Scientist: How does a small helical binder grip a surface that mixes alanine, leucine, valine and methionine with charged arginines and lysine? That is the problem at this site on a HEPN domain-containing protein from Roseateles.

The target is: MAITHRDLLRLAVRQAMTPTEPWRRSAISRAYYAAFHRCLLWEKALPHKSRVKTSGGAHKQLIDRLLAPHPACGPLVAKRSKDLGELLAVQRDRRVDADYRLKKQISATDLARQMAQAAAVLKACER

The starting minibinder is: MSEDDKEFKIEIIALIVILAKAILKEAGDSSDDSLDEKSEEAKRDIYNKVIAYLEKILDYVLD

Structure prediction before any mutation:
């Protein structure tokens, strides 16, 4: 692999340090992809894959699977999977705004929440 | 700790400062501009939320 989710997070941090909206939007996008790819690795290591029927793109499908974990994974893993799915869904919405809604204003608070929630995802996946 | 990890930690600390300043500025721009206790409390609340969010990033970097 040429880069990892850690490289994406480092890039997001460096972009976020530039106090302009284009860099802020880029940082929001890179932070989401760091969280997304870490969740893919976390899910791949689960003993049982989600049974939920999914449709749409890869992002929606991962979130749907995380929100509906296989019950055989146990209550602790199931709670963590749902928490990850909820965090990822919110971050995905921010990424959609940042990448596609060019007329929508993106605040420094939006960026701070994105960065904190991306780090929370990575930390939860490491436990 | 590698030199790359030390540099990333410094970058995270710098980011916390930069975002805190930007959030306080945006809060001031979006509210009525009056010097009073309620305005200062709102700014501190936003600032504390930023710190809480960014502390999670720092925790990740620190191990």
């Amino acid at each position: 692999m040429a880069i990892t989710h850690r490289d994406l997070l480092r890039l997001a941090v460096r972009q976020a340090m530039t106090p302009t909206e284009p860099w802020r939007r880029s940082a929001i996008s890179r932070a989401y992809y760091a969280a997304f790819h870490r969740c893919l690795l976390w899910e791949k290591a689960l003993p049982h894959k989600s049974r939920v029927k999914t449709s749409g793109g890869a992002h929606k499908q991962l979130i749907d699977r995380l929100l509906a974990p296989h019950p055989a994974c146990g209550p602790l893993v199931a709670k963590r999977s749902k928490d990850l799915g909820e965090l990822l869904a919110v971050q995905r919405d921010r990424r959609v705004d940042a990448d596609y809604r060019l007329k929508k204003q993106i605040s420094a608070t939006d960026l701070a929440r994105q960065m904190a929630q991306a780090a929370a995802v990575l930390k939860a996946c490491e436990r | 700790m590698s030199e790359d990890d030390k540099e990333f930690k410094i970058e995270i600390i710098a980011l916390i400062v930069i975002l805190a300043k930007a959030i306080l500025k945006e809060a001031g721009d979006s509210s009525d501009d009056s010097l009073d206790e309620k305005s200062e409390e709102a700014k501190r609340d936003i600032y504390n939320k930023v710190i809480a969010y960014l502390e999670k990033i720092l925790d990740y970097v620190l191990d």

Colleague: It has to pair nonpolar surfaces without leaving charges stranded. All structures and outcomes here are computed, and none has been checked by experiment.

Scientist: In binder helix 2, Ile57 rests against the target's Met115 and Ala116. What does Ile57Gln do?

Colleague: Predicted affinity decreases sharply, and no reliable pose emerges. An amide on that nonpolar patch would probably give up water without finding hydrogen-bond partners.

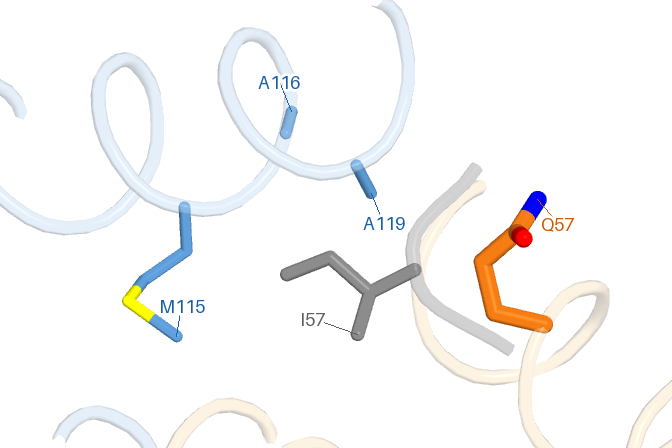
Ile57Gln laid onto the earlier pose near Met115, Ala116 and Ala119, with the old side chain gray, the new one orange and target residues blue. Dashes in these pictures mark polar contacts in a single prediction; the discussion ignores those that don't recur across predictions.

Scientist: And Ile23Gln, in helix 1? The isoleucine lies against the target's Ala108 and Thr109.

Colleague: It is predicted to bind far worse, with its placement uncertain. The methyl groups of those target residues likely need a hydrocarbon partner.

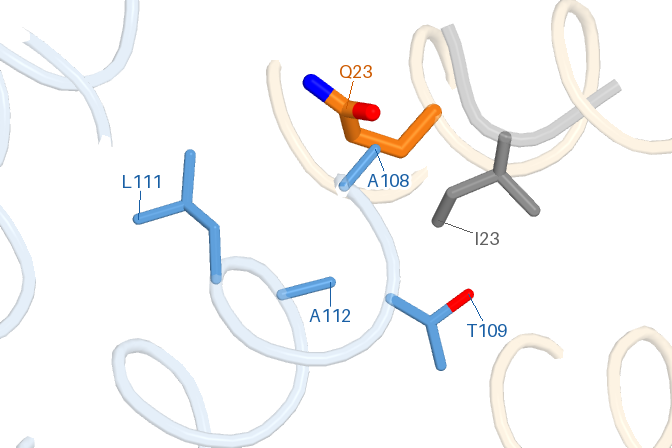
Ile23Gln beside the target's Ala108, Thr109, Leu111 and Ala112.

Scientist: Take Ile12Phe + Ile23Thr + Tyr53Glu. Besides Ile23's contacts, Ile12 touches the target's Val13, while Tyr53 covers Ala112, Arg113 and Ala116 and hydrogen-bonds to that arginine.

Colleague: This variant comes out behind in the prediction and has no dependable pose. Lost nonpolar surface at binder positions 23 and 53 or crowding at 12 could each be responsible.

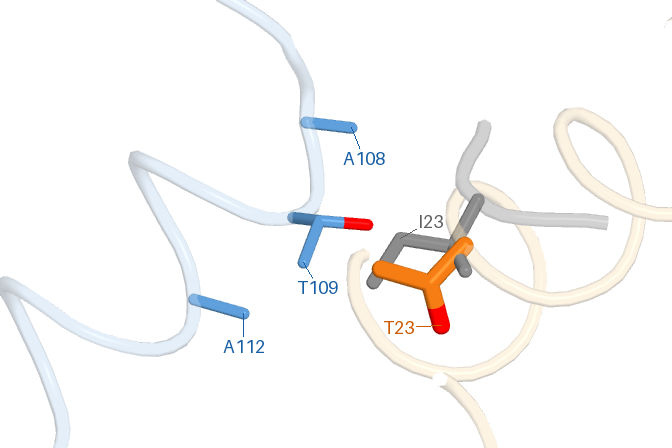
Ile23Thr near the target's Ala108, Thr109 and Ala112.

Scientist: What about Glu26Asn + Ile46Leu + Tyr60Leu? Glu26 pairs with the target's Arg24, touches Ser107 and hydrogen-bonds to Ala108's backbone. Ile46 grazes Thr109, and Tyr60 lies across Leu9, Ala119, Leu122 and Lys123.

Colleague: It is far inferior by the score, and the complex is poorly defined. Asparagine cannot form the salt bridge and leucine covers less than a ring, so either may contribute.

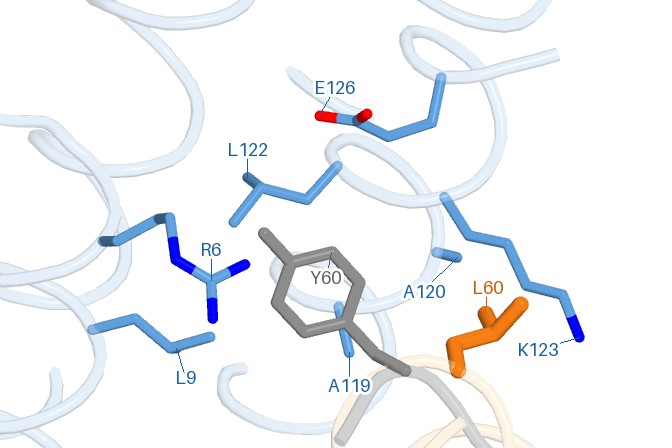
Tyr60Leu laid onto the earlier pose near the target's Leu9, Ala119, Leu122 and Lys123.

Scientist: Consider Lys56Val + Tyr60Phe. Lys56 only brushes the target's Ala116 and Ala119, next to Tyr60's patch.

Colleague: Predicted affinity increases, and this becomes the baseline. Val56 settles on Ala116, while Phe60 keeps Leu9, Ala119 and Leu122 but leaves Lys123, which now pairs with the binder's Asp63. Binder Asp4 loses a backbone hydrogen bond to Arg10. Removing a charge and a hydroxyl plausibly suits this alanine-rich stretch, though neither replacement is isolated.

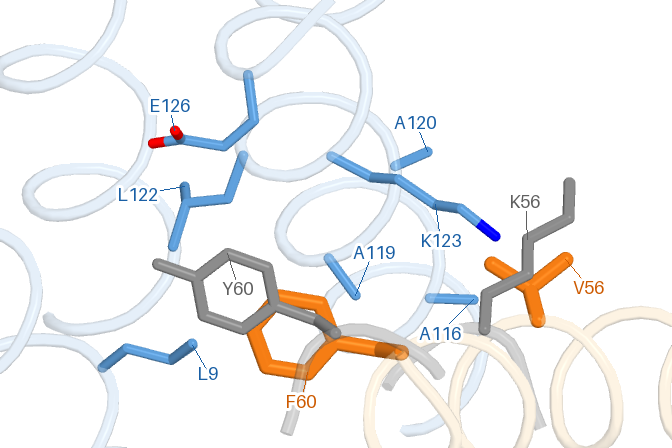
Lys56Val + Tyr60Phe near the target's Leu9, Ala116, Ala119, Leu122 and Lys123.

Scientist: How does Tyr53Met fare, given the tyrosine's packing and its hydrogen bond to the target's Arg113?

Colleague: It is predicted to be harmful. Met53 still touches Ala112, Arg113 and Ala116, but the hydrogen bond is gone. Elsewhere, binder Ile57 gains Ala119 and Leu15 loses Met115. The rigid ring, its hydroxyl or both seem to matter.

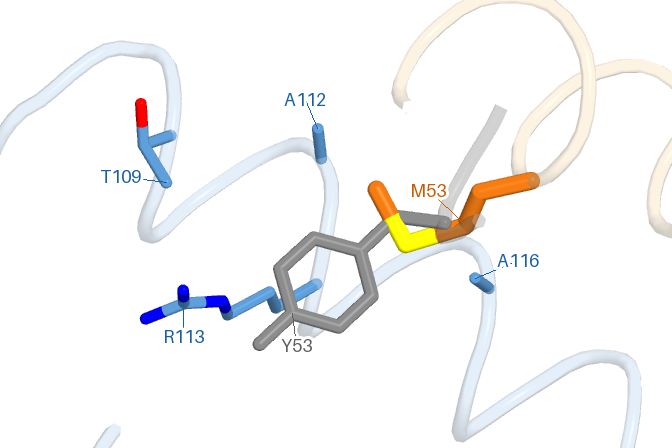
Tyr53Met beside the target's Ala112, Arg113 and Ala116.

Scientist: Now Ile18Phe + Lys49Asp + Ile57Leu. Ile18 touches the target's Met17, Lys49 has no lasting partner, and Ile57 sits on Met115 and Ala116.

Colleague: That is predicted to bind better, so all three carry forward. Phe18 spreads over Ala16, Met17 and Pro19, Asp49 forms a salt bridge with Arg113, and Leu57 keeps the isoleucine's partners. Nearby contacts shift, with binder Ala14 reaching Met17 and Phe8 leaving Val13. The wider ring and the charge reversal are both plausible contributors.

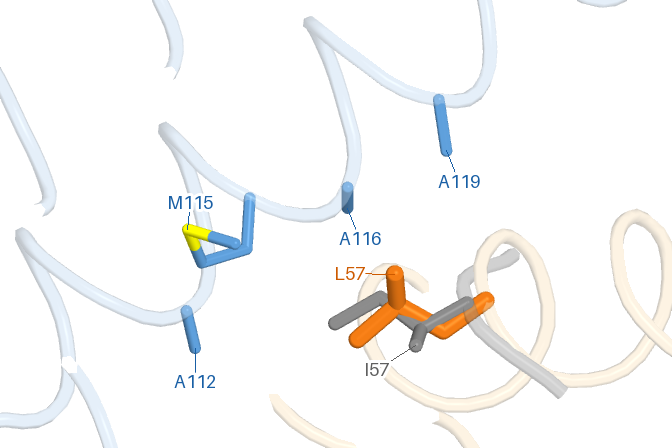
Ile57Leu near the target's Ala112, Met115, Ala116 and Ala119.

Scientist: What happens with Ala14Leu + Leu15Gln + Leu57Thr? Ala14 meets the target's Met17, Leu15 lies on Val13, Met17 and Met115, and Leu57 on Met115 and Ala116.

Colleague: The variant falls far behind in the prediction, without a trustworthy pose. Polar groups replace leucines on nonpolar patches, which is the likely cost, although added bulk at binder position 14 could contribute.

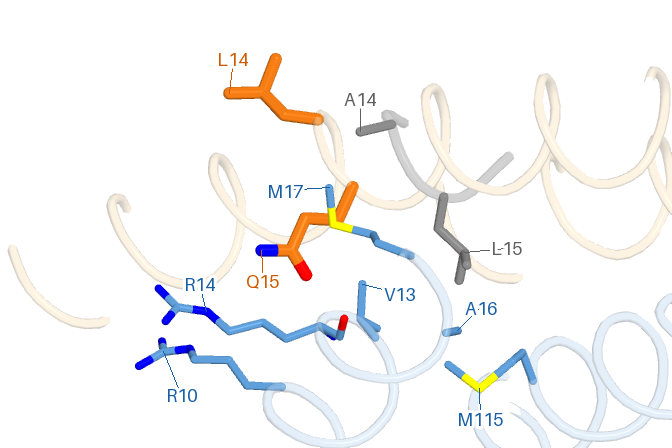
Ala14Leu + Leu15Gln near the target's Val13, Arg14, Met17 and Met115.

Scientist: And Val50Gln + Phe60Val? In this baseline, Val50 contacts the target's Thr109 and Phe60 contacts Ala119.

Colleague: Predicted affinity decreases. Gln50 keeps Thr109 and adds a hydrogen bond to it, and Val60 still reaches Ala119. However, binder Ile23 loses Thr109 and Phe8 loses Arg6. The new bond apparently fails to offset looser packing.

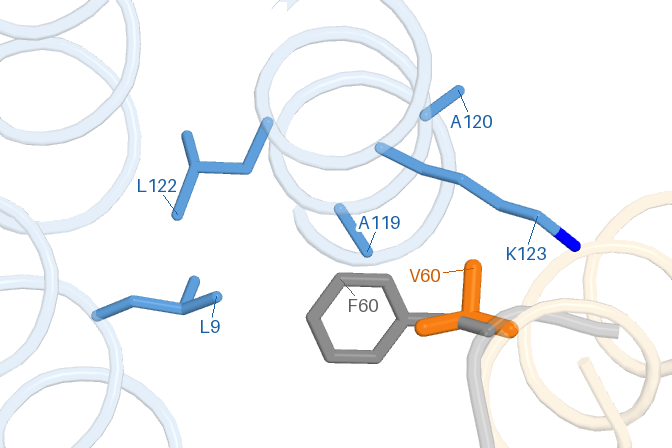
Phe60Val near the target's Leu9, Ala119, Leu122 and Lys123.

Scientist: Suppose we take Leu15Gln + Val56Ala. Leu15 covers the target's Val13 and both methionines, and Val56 sits on Ala116.

Colleague: It is predicted to bind much worse, and the pose is unresolved. Glutamine again puts an amide among hydrophobic side chains, while alanine offers less packing surface. Their shares can't be separated.

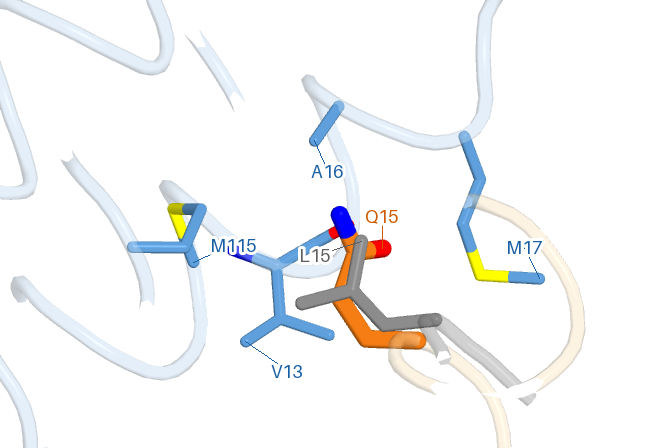
Leu15Gln among the target's Val13, Ala16, Met17 and Met115.

Scientist: How about Asp4Gln + Phe8Tyr + Phe18Met? Asp4 pairs with the target's Arg10, Phe8 lies along Arg6, Leu9 and Arg10, and Phe18 spans Ala16, Met17 and Pro19.

Colleague: By the score, it is inferior. Gln4 only skims Arg10, Tyr8 keeps just Arg10, and Met18 just Met17. The binder's Asp5 also loses its salt bridge to Arg6. This general thinning of contacts probably explains the result.

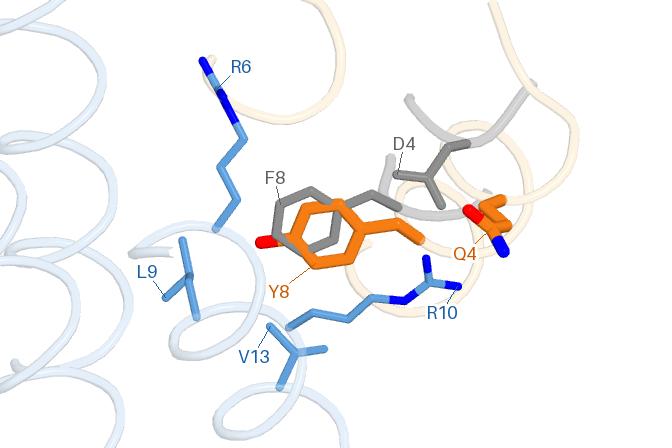
Asp4Gln + Phe8Tyr near the target's Arg6, Leu9, Arg10 and Val13.

Scientist: What of Glu7Ala + Leu19Thr + Asp59Glu? Glu7 pairs with the target's Arg10, Leu19 nestles against Leu111 and Ala112, and Asp59 lightly touches Lys123.

Colleague: The combination is predicted to be very harmful, and no clear pose results. It removes a charge partner and puts a short polar residue against nonpolar ones, and either could be costly.

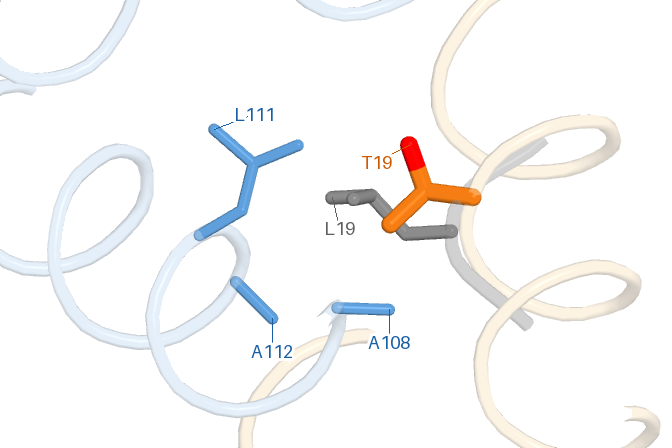
Leu19Thr laid onto the earlier pose near the target's Ala108, Leu111 and Ala112.

Scientist: Then Leu15Glu + Leu19Gly + Phe60Leu? Those binder residues cover the target's Val13 and methionines, its Leu111 and Ala112, and its Ala119, respectively.

Colleague: Predicted affinity drops steeply, with no settled arrangement. Glutamate would bury a charge, glycine would leave a gap and loosen the helix, and leucine removes a ring. Any of these might hurt.

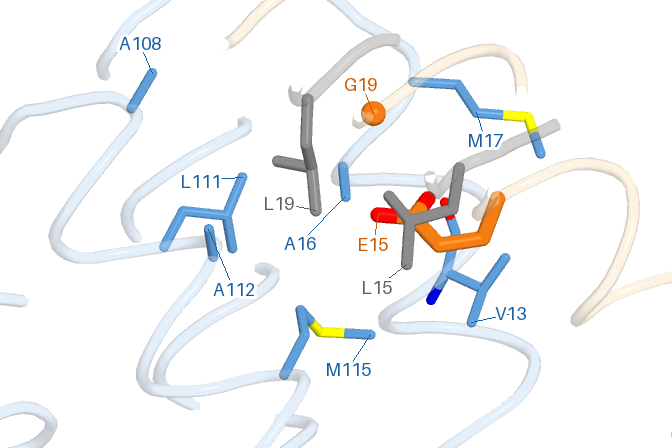
Leu15Glu + Leu19Gly near the target's Val13, Met17, Leu111, Ala112 and Met115.

Scientist: Leu54, in helix 2, makes no consistent contact with the target. What does Leu54Thr do?

Colleague: It comes out ahead in the prediction and becomes the baseline. Thr54 doesn't engage the target either. Binder Val56 gains Ala120, Asp59 gains a backbone hydrogen bond to Lys123, Tyr53 trades Arg113 and Ala116 for Ala112, and Phe18 loses Ala16. The helix may sit a little differently, but the contacts don't clearly explain the gain.

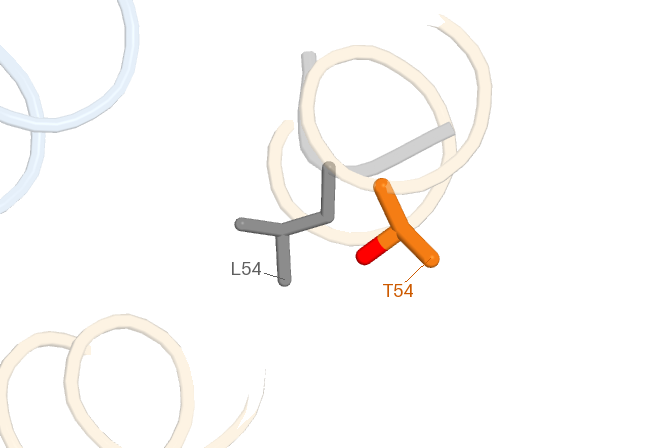
Leu54Thr, with no target residue close enough to be drawn.

Scientist: And Ser30Glu + Asn48Arg? Neither binder residue has a regular partner on the target.

Colleague: The pair is predicted to be harmless but no real help, so the baseline stays. Both new side chains remain clear of the target, presumably with their charges in water.

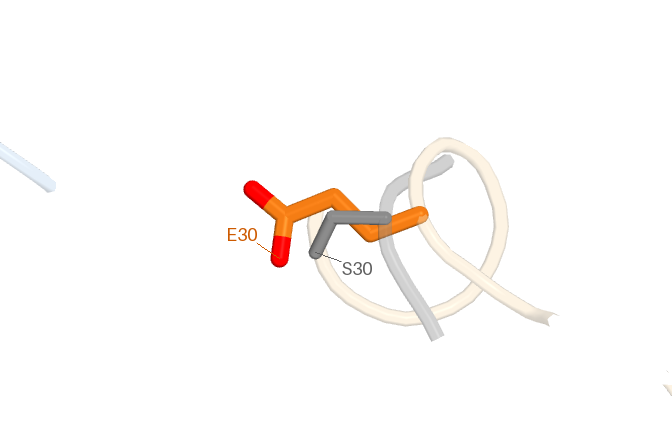
Ser30Glu, with no target residue near enough to be shown.

Scientist: Consider Leu57Pro + Phe60Tyr. Leu57 now rests on the target's Ala116, and Phe60 on Leu9 and Ala119.

Colleague: It is predicted to bind far worse, and its position is uncertain. Proline is the likelier cause, since it disrupts helices and the starting design accommodates Tyr60.

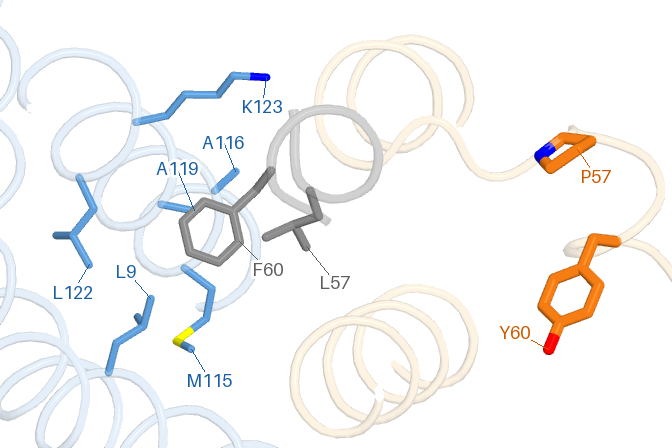
Leu57Pro + Phe60Tyr laid onto the earlier pose near the target's Leu9, Met115, Ala116 and Ala119.

Scientist: What about Glu11Lys + Leu15Met + Glu26Pro? Glu11 pairs with the target's Arg10 and Arg14, Leu15 covers Val13 and the methionines, and Glu26 holds Arg24 and Ala108.

Colleague: That ranks far lower by the score, with no credible pose. Lysine would face like charges, and proline removes an acid while straining the helix. Met15 may or may not be tolerable alone.

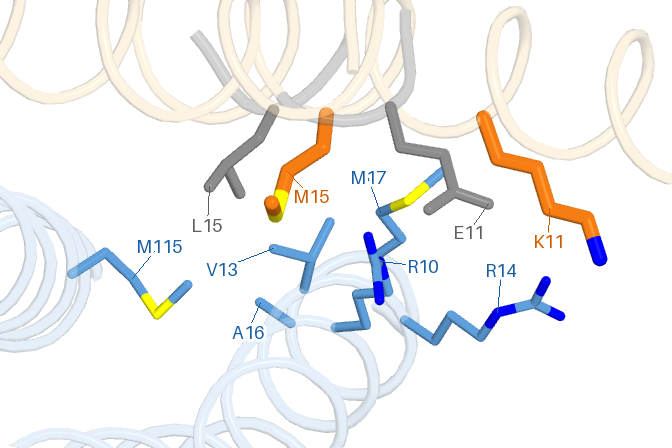
Glu11Lys + Leu15Met near the target's Arg10, Val13, Arg14, Met17 and Met115.

Scientist: Asp4 has a salt bridge to the target's Arg10. How does Asp4Glu compare?

Colleague: Predicted affinity is essentially unchanged, and Asp4 stays. Glu4 makes only glancing contact with Arg10. That bridge seems dispensable, perhaps because the binder's Glu7 and Glu11 also serve this arginine.

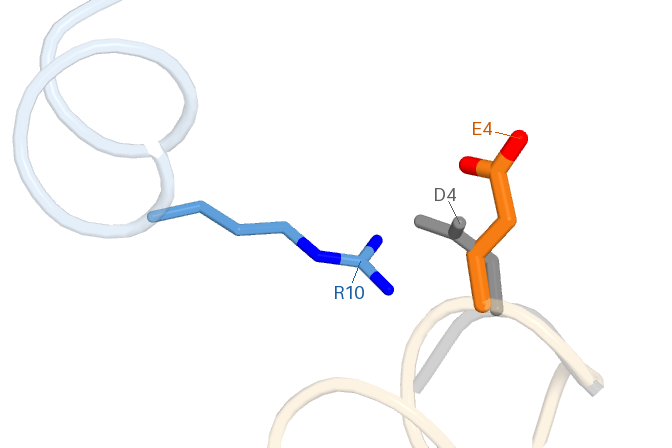
Asp4Glu beside the target's Arg10.

Scientist: And Glu26Phe + Phe60Thr? Glu26 engages the target's Arg24 and Ala108's backbone, while Phe60 lies on Leu9 and Ala119.

Colleague: It comes out far behind in the prediction, lacking a reliable pose. Phenylalanine cannot supply the glutamate's polar bonds, and threonine is small and polar for the ring's patch. Both probably matter.

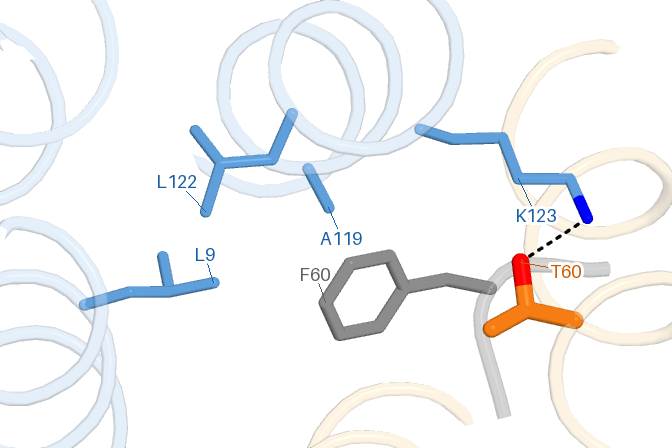
Phe60Thr near the target's Leu9, Ala119, Leu122 and Lys123.

Scientist: Which design is best overall?

Colleague: The one carrying Ile18Phe + Lys49Asp + Leu54Thr + Lys56Val + Ile57Leu + Tyr60Phe. It is predicted to bind far better than the start, with a confidently modelled interface.

Its sequence is: MSEDDKEFKIEIIALIVFLAKAILKEAGDSSDDSLDEKSEEAKRDIYNDVIAYTEVLLDFVLD

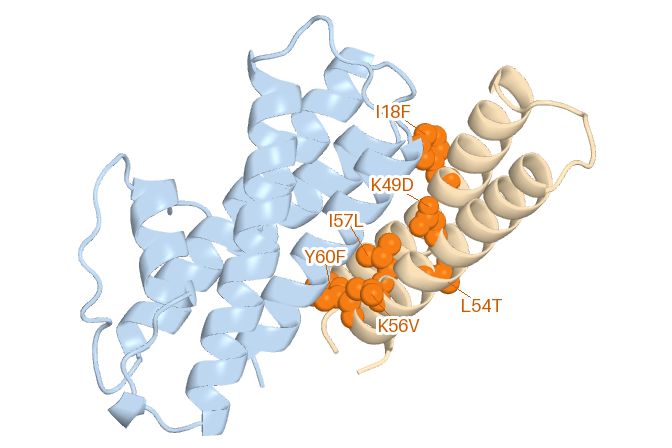
The final complex, with the target pale blue, the binder pale orange and side chains that differ from the start as orange spheres.

Scientist: So what does this target want from a binder?

Colleague: The predictions favor a hydrophobic center edged with acids. Binder Leu15, Leu19, Ile23, Val56 and Leu57 supply aliphatic cover for the target's Val13, its methionines and the alanine-rich helix from Ala108 to Ala120. Rings are favored at binder positions 8, 18, 53 and 60. Around them, Asp5 meets the target's Arg6, Glu7 and Glu11 meet Arg10, Glu11 also meets Arg14, Glu26 meets Arg24, Asp49 meets Arg113, and Asp59 and Asp63 meet Lys123. Thr54 helps in the prediction without a steady target contact.

The evidence is most direct for keeping positions 23 and 57 nonpolar and tyrosine at 53, since most other replacements come in groups. The predictions argue against polar or charged side chains in the center, shrinking the rings, removing the acid at 11 or 26, and putting proline or glycine in the contacting helices.